The starting design is a 92-residue minibinder that rests its third helix across a helix and neighbouring strands of its target, the YgjP-like metallopeptidase domain-containing protein from Candidatus Uhrbacteria.

Target: MMLHFLGRRYAVCPRTAFDERYIWLEGEACHIVTPVTQEEHVQRCVDRWVEREARVYLTQRVRALSQETSWHVKRVSFRRQSTIWGSCSSAKNLSLNLHLIHVDPLLIDYVLIHELAHTVEMNHSRAFWRLVGQYCPEYPQRKRELVRVHREIKEEANMV

Starting design: MSEIIERLEELLKRLPPEKREEGEKSVAAIREAQQSQNKALASFEMRQAPQHLQAVVGPGDPELRREFEEAVDELLRQMEAVAEALEAVERD

Here is the predicted structure of the unmutated complex.
């Protein structure tokens, strides 16, 4: 069982312990201590942990980038989707794909800056890309890598 | 934050020797995370340590476990105070 988290791969290493549950990443391992080490149970515990950590990380990072840019959002929400990483409504509501947590932090930053820039420029105009380039000058490279990573995540999700 | 980390280091000395090295790795990770410019990443990395430390201490010494839990809870509170405004953006 493997976990992709913030652009790194971890082997899930379950360990049985009486009446305790802990999950943490260290080195190349995702350690899980749980009373039940059956694979389906371990997978559910890891999935829940990933969702909680994704919500915390992405919320904190949006706030930090929003402060740095002075591009403000009204609300952040999270979804599981197969096709897009995020969106920004005209009302400045951000919707982020929870799968974004699997991606390297620098690629996450590009996505967040891209969506935050939509609070100022709704269209993908030259002005929009100037805003993105101000805080992510490597955005052309980030765009290309994100397409590659998206394809890799889809291929691994189909591995059974 | 410095004071909490120093307290965690002192508590590690009360662990059985066989557990001490693993606990020290966890606290060292907190110190390294403090240097990160990406505060969300630093927060994530620091949150790994509390889970690891609780697993290292285990149920064997209830008094020491409680003292670790108190120090860990305080560390998390200081980290969460920074994050609370971001979570308010998400609430209805």
């Amino acid at each position: 069982m493997m976990l992709h988290f913030l652009g790194r791969r971890y082997a899930v290493c379950p360990r049985t312990a009486f009446d305790e549950r802990y999950i943490w990443l260290e080195g190349e391992a995702c350690h899980i201590v749980t009373p039940v080490t059956q694979e389906e149970h371990v997978q559910r515990c890891v999935d829940r942990w990933v969702e909680r950590e994704a919500r915390v990380y992405l919320t904190q990072r949006v706030r930090a980038l929003s402060q740095e840019t002075s591009w403000h959002v009204k609300r952040v929400s999270f979804r599981r989707q197969s096709t897009i990483w995020g969106s920004c409504s005209s009302a400045k509501n951000l919707s982020l794909n929870l799968h974004l947590i699997h991606v390297d932090p620098l690629l996450i930053d590009y996505v967040l800056i891209h969506e935050l820039a939509h609070t100022v420029e709704m269209n993908h105009s030259r002005a929009f890309w100037r805003l993105v380039g101000q805080y992510c000058p490597e955005y052309p490279q980030r765009k290309r890598e994100l397409v590659r990573v998206h394809r890799e995540i889809k291929e691994e999700a189909n591995m059974v | 934050m410095s004071e909490i980390i120093e307290r965690l280091e002192e508590l590690l000395k009360r662990l059985p020797p066989e557990k001490r090295e693993e606990g020290e790795k966890s606290v060292a990770a907190i110190r390294e995370a403090q240097q990160s410019q990406n505060k969300a990443l630093a927060s994530f990395e620091m949150r790994q340590a509390p889970q690891h430390l609780q697993a290292v201490v285990g149920p064997g010494d209830p008094e020491l476990r409680r003292e670790f839990e108190e120090a860990v809870d305080e560390l998390l509170r200081q980290m969460e105070a920074v994050a609370e405004a971001l979570e308010a953006v998400e609430r209805d």

The binder's Phe44 sits among the target's Phe5, Leu6, Leu25, Trp49 and Glu53, its Arg47 pairs with Glu53, and its residues 51 to 55 cover the strand bearing Tyr22 and Trp24. Every structure and outcome here is computed, and none is measured. Mutated residues always belong to the binder, and the partners they touch to the target.

## Positions 40, 44 and 47

This variant has valine in place of Ala40, which touches Tyr57, Gln60 and Arg61, tyrosine in place of the nestled Phe44, and lysine in place of Arg47, the partner of Glu53. The predicted effect on binding is strongly unfavorable. No reliable pose emerges, so a poorly accommodated tyrosine hydroxyl is only one possible cause.

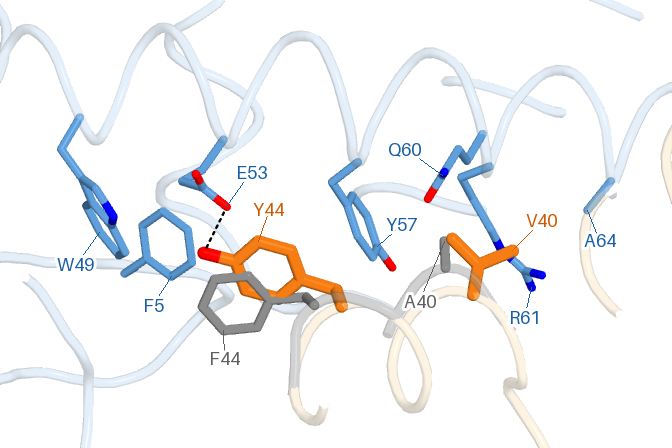
Tyrosine 44 and valine 40 near the target's Phe5, Trp49 and Tyr57, with old side chains gray, new ones orange and target residues blue. The close-ups each come from a single predicted structure, whose polar contacts are dashed; the text follows the consensus of the predictions, so the two can differ.

## Positions 25 and 52

Arginine goes in place of Lys25, which grazes Glu26, and phenylalanine in place of His52, which contacts Trp24 and Glu26. Applied to the running best, the pair disfavors predicted binding. Arg25 finds no lasting partner, Phe52 touches only Glu26, and the binder's Arg65 loses its salt bridge to Glu20. Losing Trp24 may matter.

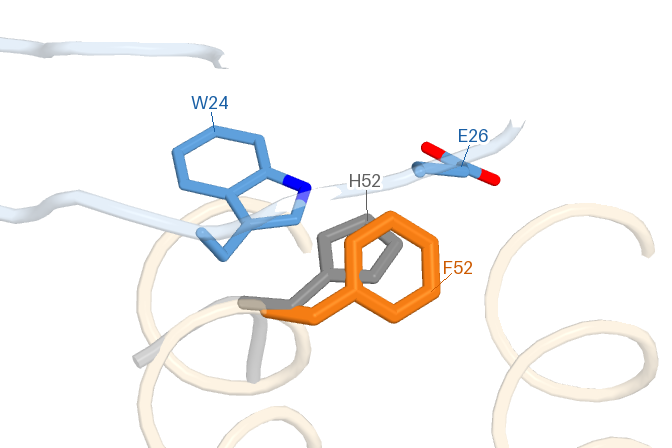
Phenylalanine in place of His52, with the target's Trp24 and Glu26.

## Positions 44 and 59

Leucine stands in place of Phe44, with its five partners, and arginine in place of Pro59, which brushes Glu20. The modelled complex shows greatly impaired binding. Arg59 bridges to Glu20, but Leu44 retains only Phe5, suggesting that it cannot fill the ring's space.

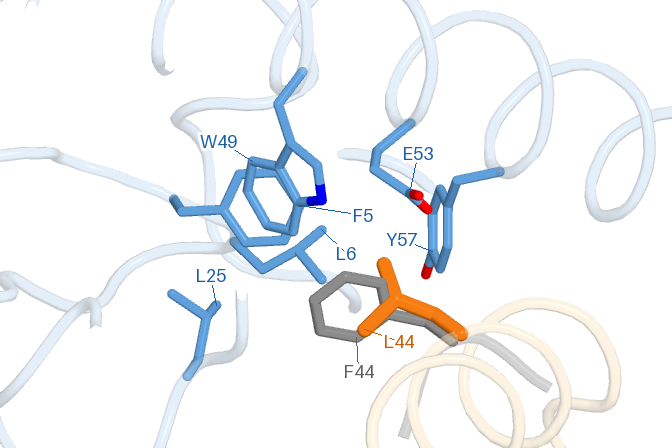
Leucine in place of Phe44, among the target's Phe5, Leu6, Leu25 and Trp49.

## Positions 38, 40 and 81

Aspartate goes in place of Asn38, which hydrogen-bonds to Tyr57 and touches Arg61, threonine in place of Ala40, beside Tyr57, Gln60 and Arg61, and aspartate in place of the unengaged Ala81. The computed call is better, and this becomes the running best. Asp38 only skims Arg61, Thr40 keeps all three partners, and Asp81 forms a backbone hydrogen bond with Gln60. The binder's Glu84 now pairs with Arg63 while its Ala85 and Val89 reach Val56, a broader interface that may explain the gain.

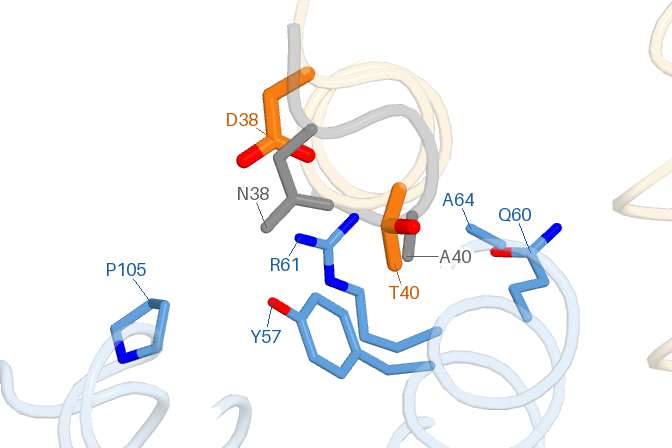
Threonine 40 and aspartate 38 near the target's Tyr57, Gln60 and Arg61.

## Positions 49 and 54

Arginine stands in place of Ala49, which has no stable partner, and tyrosine in place of Gln54, which lies against Tyr22. In the prediction, the pair appears to boost binding, and both are carried forward. Arg49 hydrogen-bonds to the backbone of Leu25, and Tyr54 offers Tyr22 an aromatic surface. Either could outweigh the few packing contacts lost elsewhere.

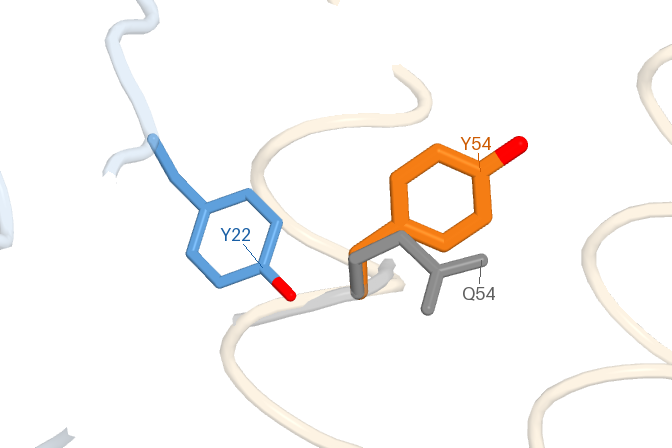
Tyrosine in place of Gln54, beside the target's Tyr22.

## Positions 22 and 43

Alanine goes in place of Glu22, now without steady contacts, and phenylalanine in place of Ser43, which hydrogen-bonds to Gln60. The expected effect on binding is strongly unfavorable. Ala22 remains unengaged, while Phe43 trades the hydrogen bond for contact with Val56, perhaps crowding a tight spot.

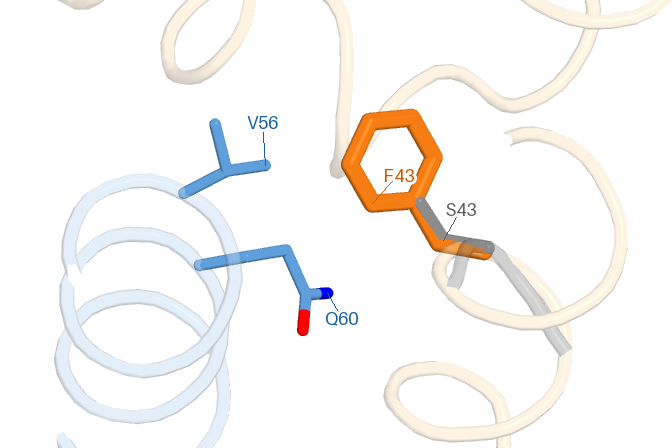
Phenylalanine in place of Ser43, with the target's Val56 and Gln60.

## Positions 51, 55 and 92

Glutamate stands in place of Gln51, which spans Tyr22 to Trp24, glycine in place of Ala55, against Tyr22 and Trp24, and valine in place of Asp92, which grazes Arg55 and Phe78. Applied to the running best, these heavily disfavor predicted binding. The binder's placement becomes uncertain. Glycine might loosen the helix, and glutamate adds charge near an acidic surface.

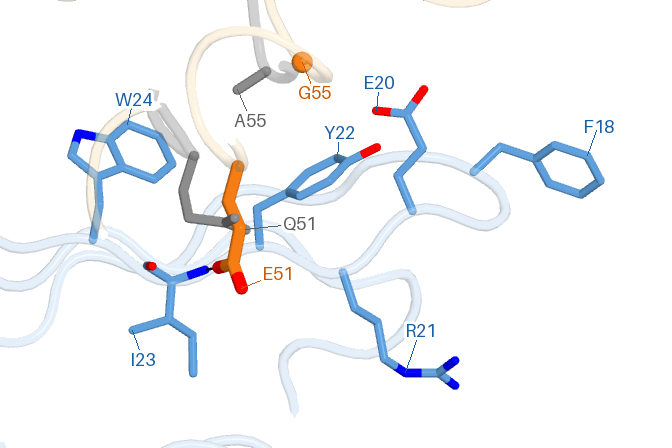
Glutamate 51 and glycine 55 near the target's Tyr22, Ile23 and Trp24.

## Positions 41, 49 and 81

Phenylalanine goes in place of Leu41, lightly touching Leu6 and Tyr57, glutamate in place of Arg49, bonded to Leu25, and asparagine in place of Asp81, bonded to Gln60. The modelled complex shows severely impaired binding. Without a dependable pose the cause is unclear, although glutamate cannot donate arginine's hydrogen bond.

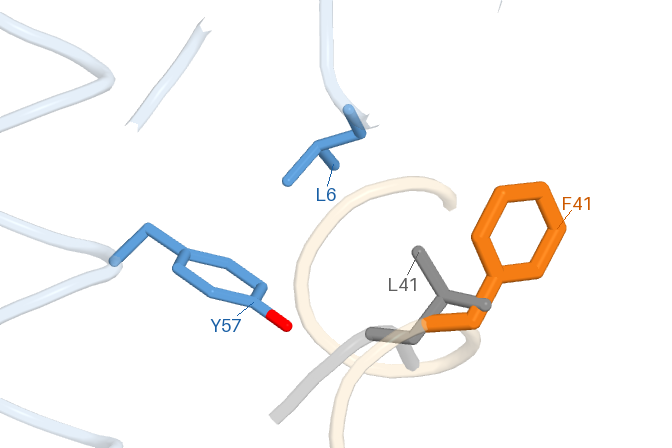
Phenylalanine in place of Leu41, laid onto the earlier design's pose beside the target's Leu6 and Tyr57.

## Positions 50, 69 and 80

Alanine stands in place of Pro50, arginine in place of Glu69, and proline in place of Glu80, all sites without lasting target contact. The computed call is better, giving a new running best. Ala50 stays unengaged and Arg69 brushes Tyr22, while Pro80 and the binder's Lys39 gain backbone hydrogen bonds with Gln60. Removing a helical proline and stiffening a loop may help seat the binder, though neither is tested alone.

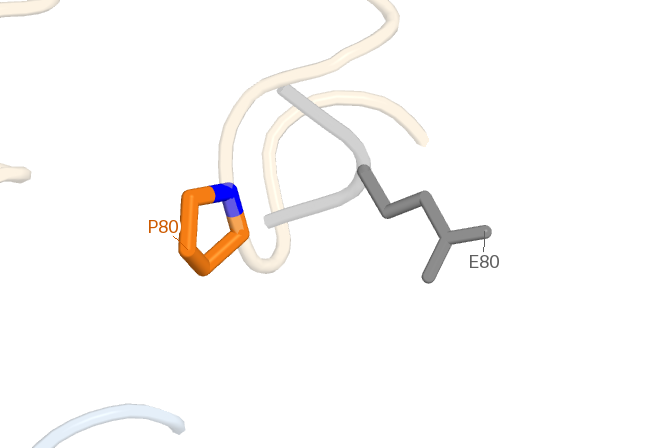
Proline in place of Glu80, with the old binder laid onto the new pose and no target residue close enough to draw.

## Positions 49, 81 and 92

Glutamine goes in place of Arg49, which now also pairs with Glu26, alanine in place of Asp81, against Gln60 and Arg63, and proline in place of Asp92, paired with Arg55. In the prediction, these appear to compromise binding. Ala81 makes a backbone hydrogen bond with Gln60, but Gln49 disengages and Pro92 only grazes Arg75. The lost salt bridges are a likely cost.

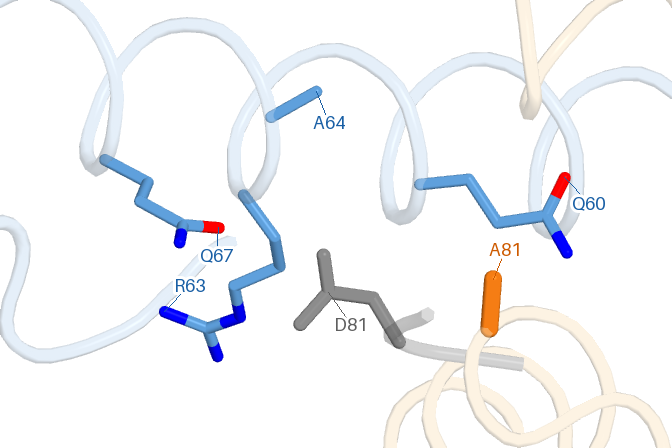
Alanine in place of Asp81, near the target's Gln60 and Arg63.

## Positions 41 and 54

Valine stands in place of Leu41, against Tyr57, and phenylalanine in place of Tyr54, against Tyr22. The predicted effect on binding is unfavorable. Phe54 keeps its partner, whereas Val41 seems too short to reach Tyr57, and the binder's Lys39 and Thr40 release Gln60.

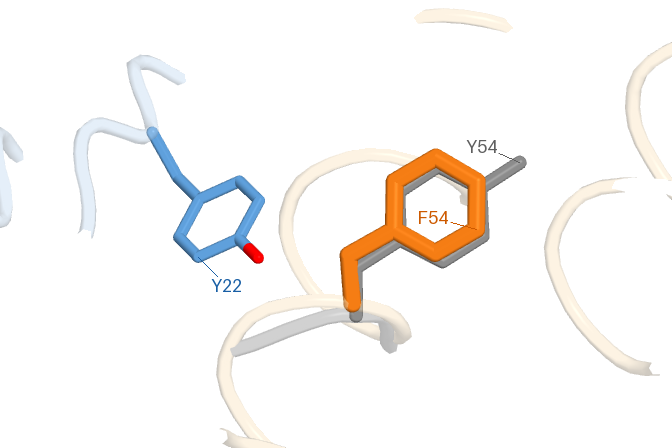
Phenylalanine in place of Tyr54, beside the target's Tyr22.

## Positions 44, 55 and 59

Methionine goes in place of Phe44, among Phe5, Leu6, Leu25 and Glu53, valine in place of Ala55, on Tyr22 and Trp24, and lysine in place of the unengaged Pro59. Applied to the running best, these sharply disfavor predicted binding. Val55 adds Val33 and Lys59 pairs with Asp19, but Met44 exchanges Leu25 and Glu53 for Tyr57. A flexible chain may substitute poorly for the ring.

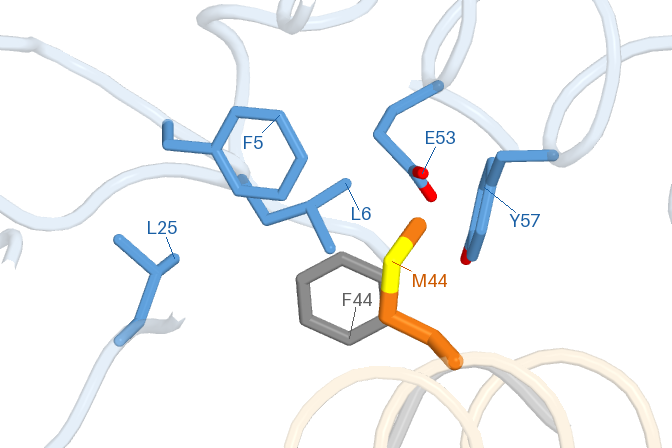
Methionine in place of Phe44, among the target's Phe5, Leu6, Leu25, Glu53 and Tyr57.

## Positions 41, 49 and 52

Lysine stands in place of Leu41, on Tyr57, aspartate in place of Arg49, which holds Leu25 and Glu26, and asparagine in place of His52, on Trp24. The modelled complex shows impaired binding. Asn52 keeps Trp24, but Lys41 and Asp49 lose their partners, the aspartate plausibly repelled by Glu26.

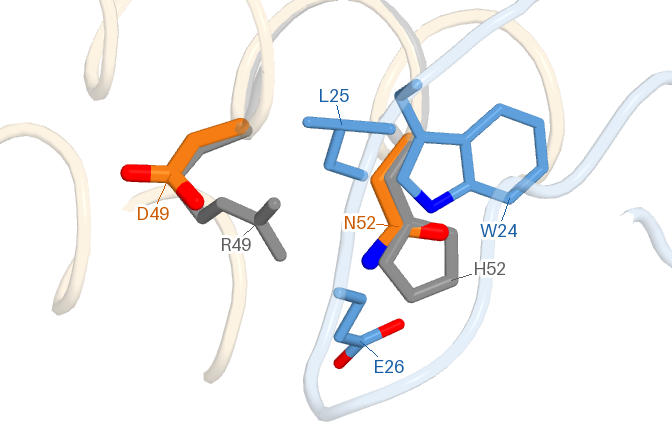
Asparagine 52 and aspartate 49 near the target's Trp24, Leu25 and Glu26.

## Positions 40, 54 and 80

Alanine goes in place of Thr40, beside Tyr57, Gln60 and Arg61, methionine in place of Tyr54, on Tyr22, and serine in place of Pro80, bonded to Gln60. The computed call is worse. Ala40 and Met54 keep their partners, but the pose shifts, Ser80 only skims Gln60, and the binder's Asp81 leaves Gln60 and Arg63. A looser loop may be responsible.

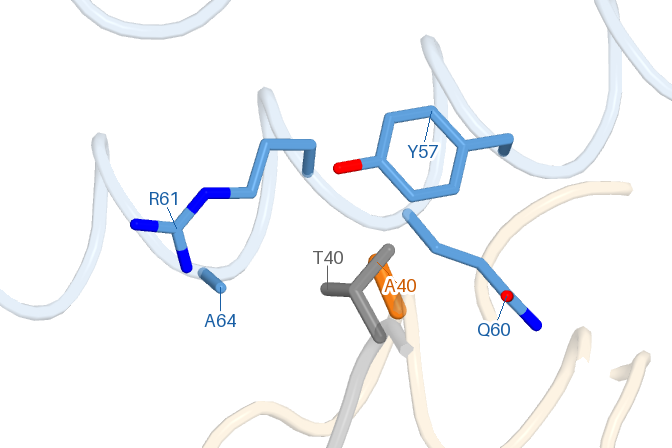
Alanine in place of Thr40, near the target's Tyr57, Gln60 and Arg61.

## Positions 40, 43 and 49

Alanine stands in place of Thr40, with the same three partners, methionine in place of Ser43, bonded to Gln60, and alanine in place of Arg49, anchored to Leu25 and Glu26. In the prediction, these appear to compromise binding severely. Ala40 retains its contacts, Met43 moves to Val56, and Ala49 disengages. Losing two polar anchors together probably contributes.

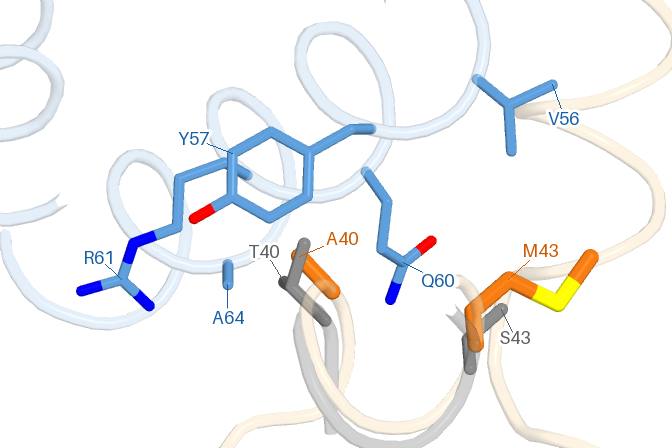
Alanine 40 and methionine 43 near the target's Val56, Tyr57 and Gln60.

## Positions 39, 41 and 48

Arginine goes in place of Lys39, which makes a backbone bond with Gln60, phenylalanine in place of Leu41, on Tyr57, and lysine in place of Gln48, which hydrogen-bonds to the backbone of Leu25. The expected effect on binding is strongly unfavorable. No trustworthy pose remains to explain it, although both variants containing Phe41 end this way.

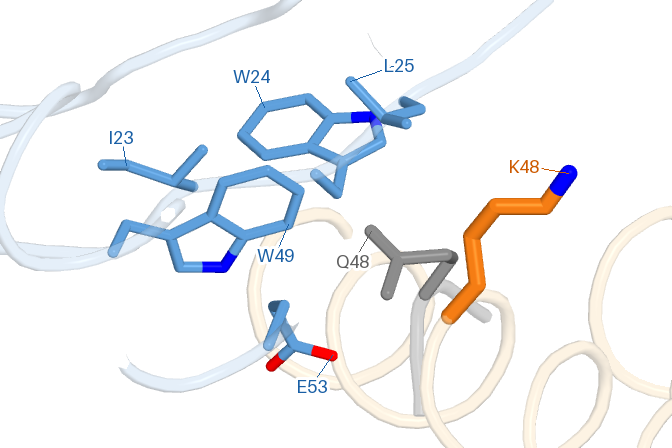
Lysine in place of Gln48, near the target's Trp24, Leu25 and Trp49.

## What the predictions favor

The best design overall carries Asp38, Thr40, Arg49, Ala50, Tyr54, Arg69, Pro80 and Asp81. Its predicted binding far surpasses that of the start, and its interface is modelled with confidence.

Final design: MSEIIERLEELLKRLPPEKREEGEKSVAAIREAQQSQDKTLASFEMRQRAQHLYAVVGPGDPELRREFREAVDELLRQMPDVAEALEAVERD

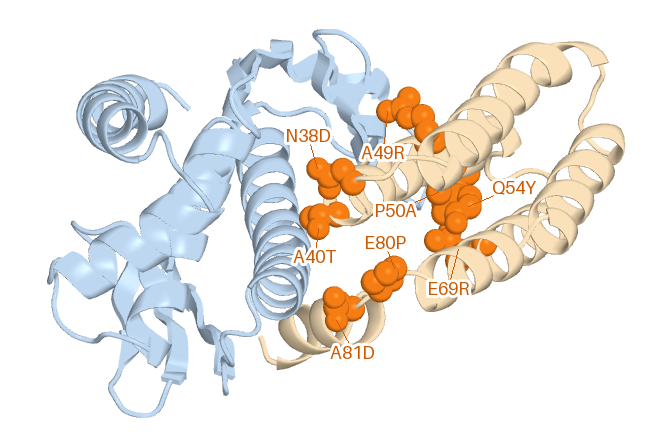
The final complex, with the target pale blue, the binder pale orange and side chains that differ from the start as orange spheres.

Because the mutations come in groups, preferences at single positions remain inferences. The predictions favor a binder with phenylalanine at 44 against the target's Phe5, Leu6 and Leu25, leucine at 41 against Tyr57, and a small polar serine at 43 for Gln60. Along the target's strands, they favor Gln48 and Arg49 bonding to the Leu25 backbone, with Gln51, His52, Tyr54 and a compact Ala55 covering Tyr22 and Trp24.

Complementary charges surround this core, with the binder's Arg47, Arg49 and Arg65 facing the target's Glu53, Glu26 and Glu20, and its Glu84 and Asp92 facing Arg63 and Arg55. The binder's Pro80, Asp81 and last helix extend the interface along the target's helix. The predictions argue against replacing Phe44, adding bulk at 41 or 43, placing an acid at 49, or trading central packing for a peripheral salt bridge.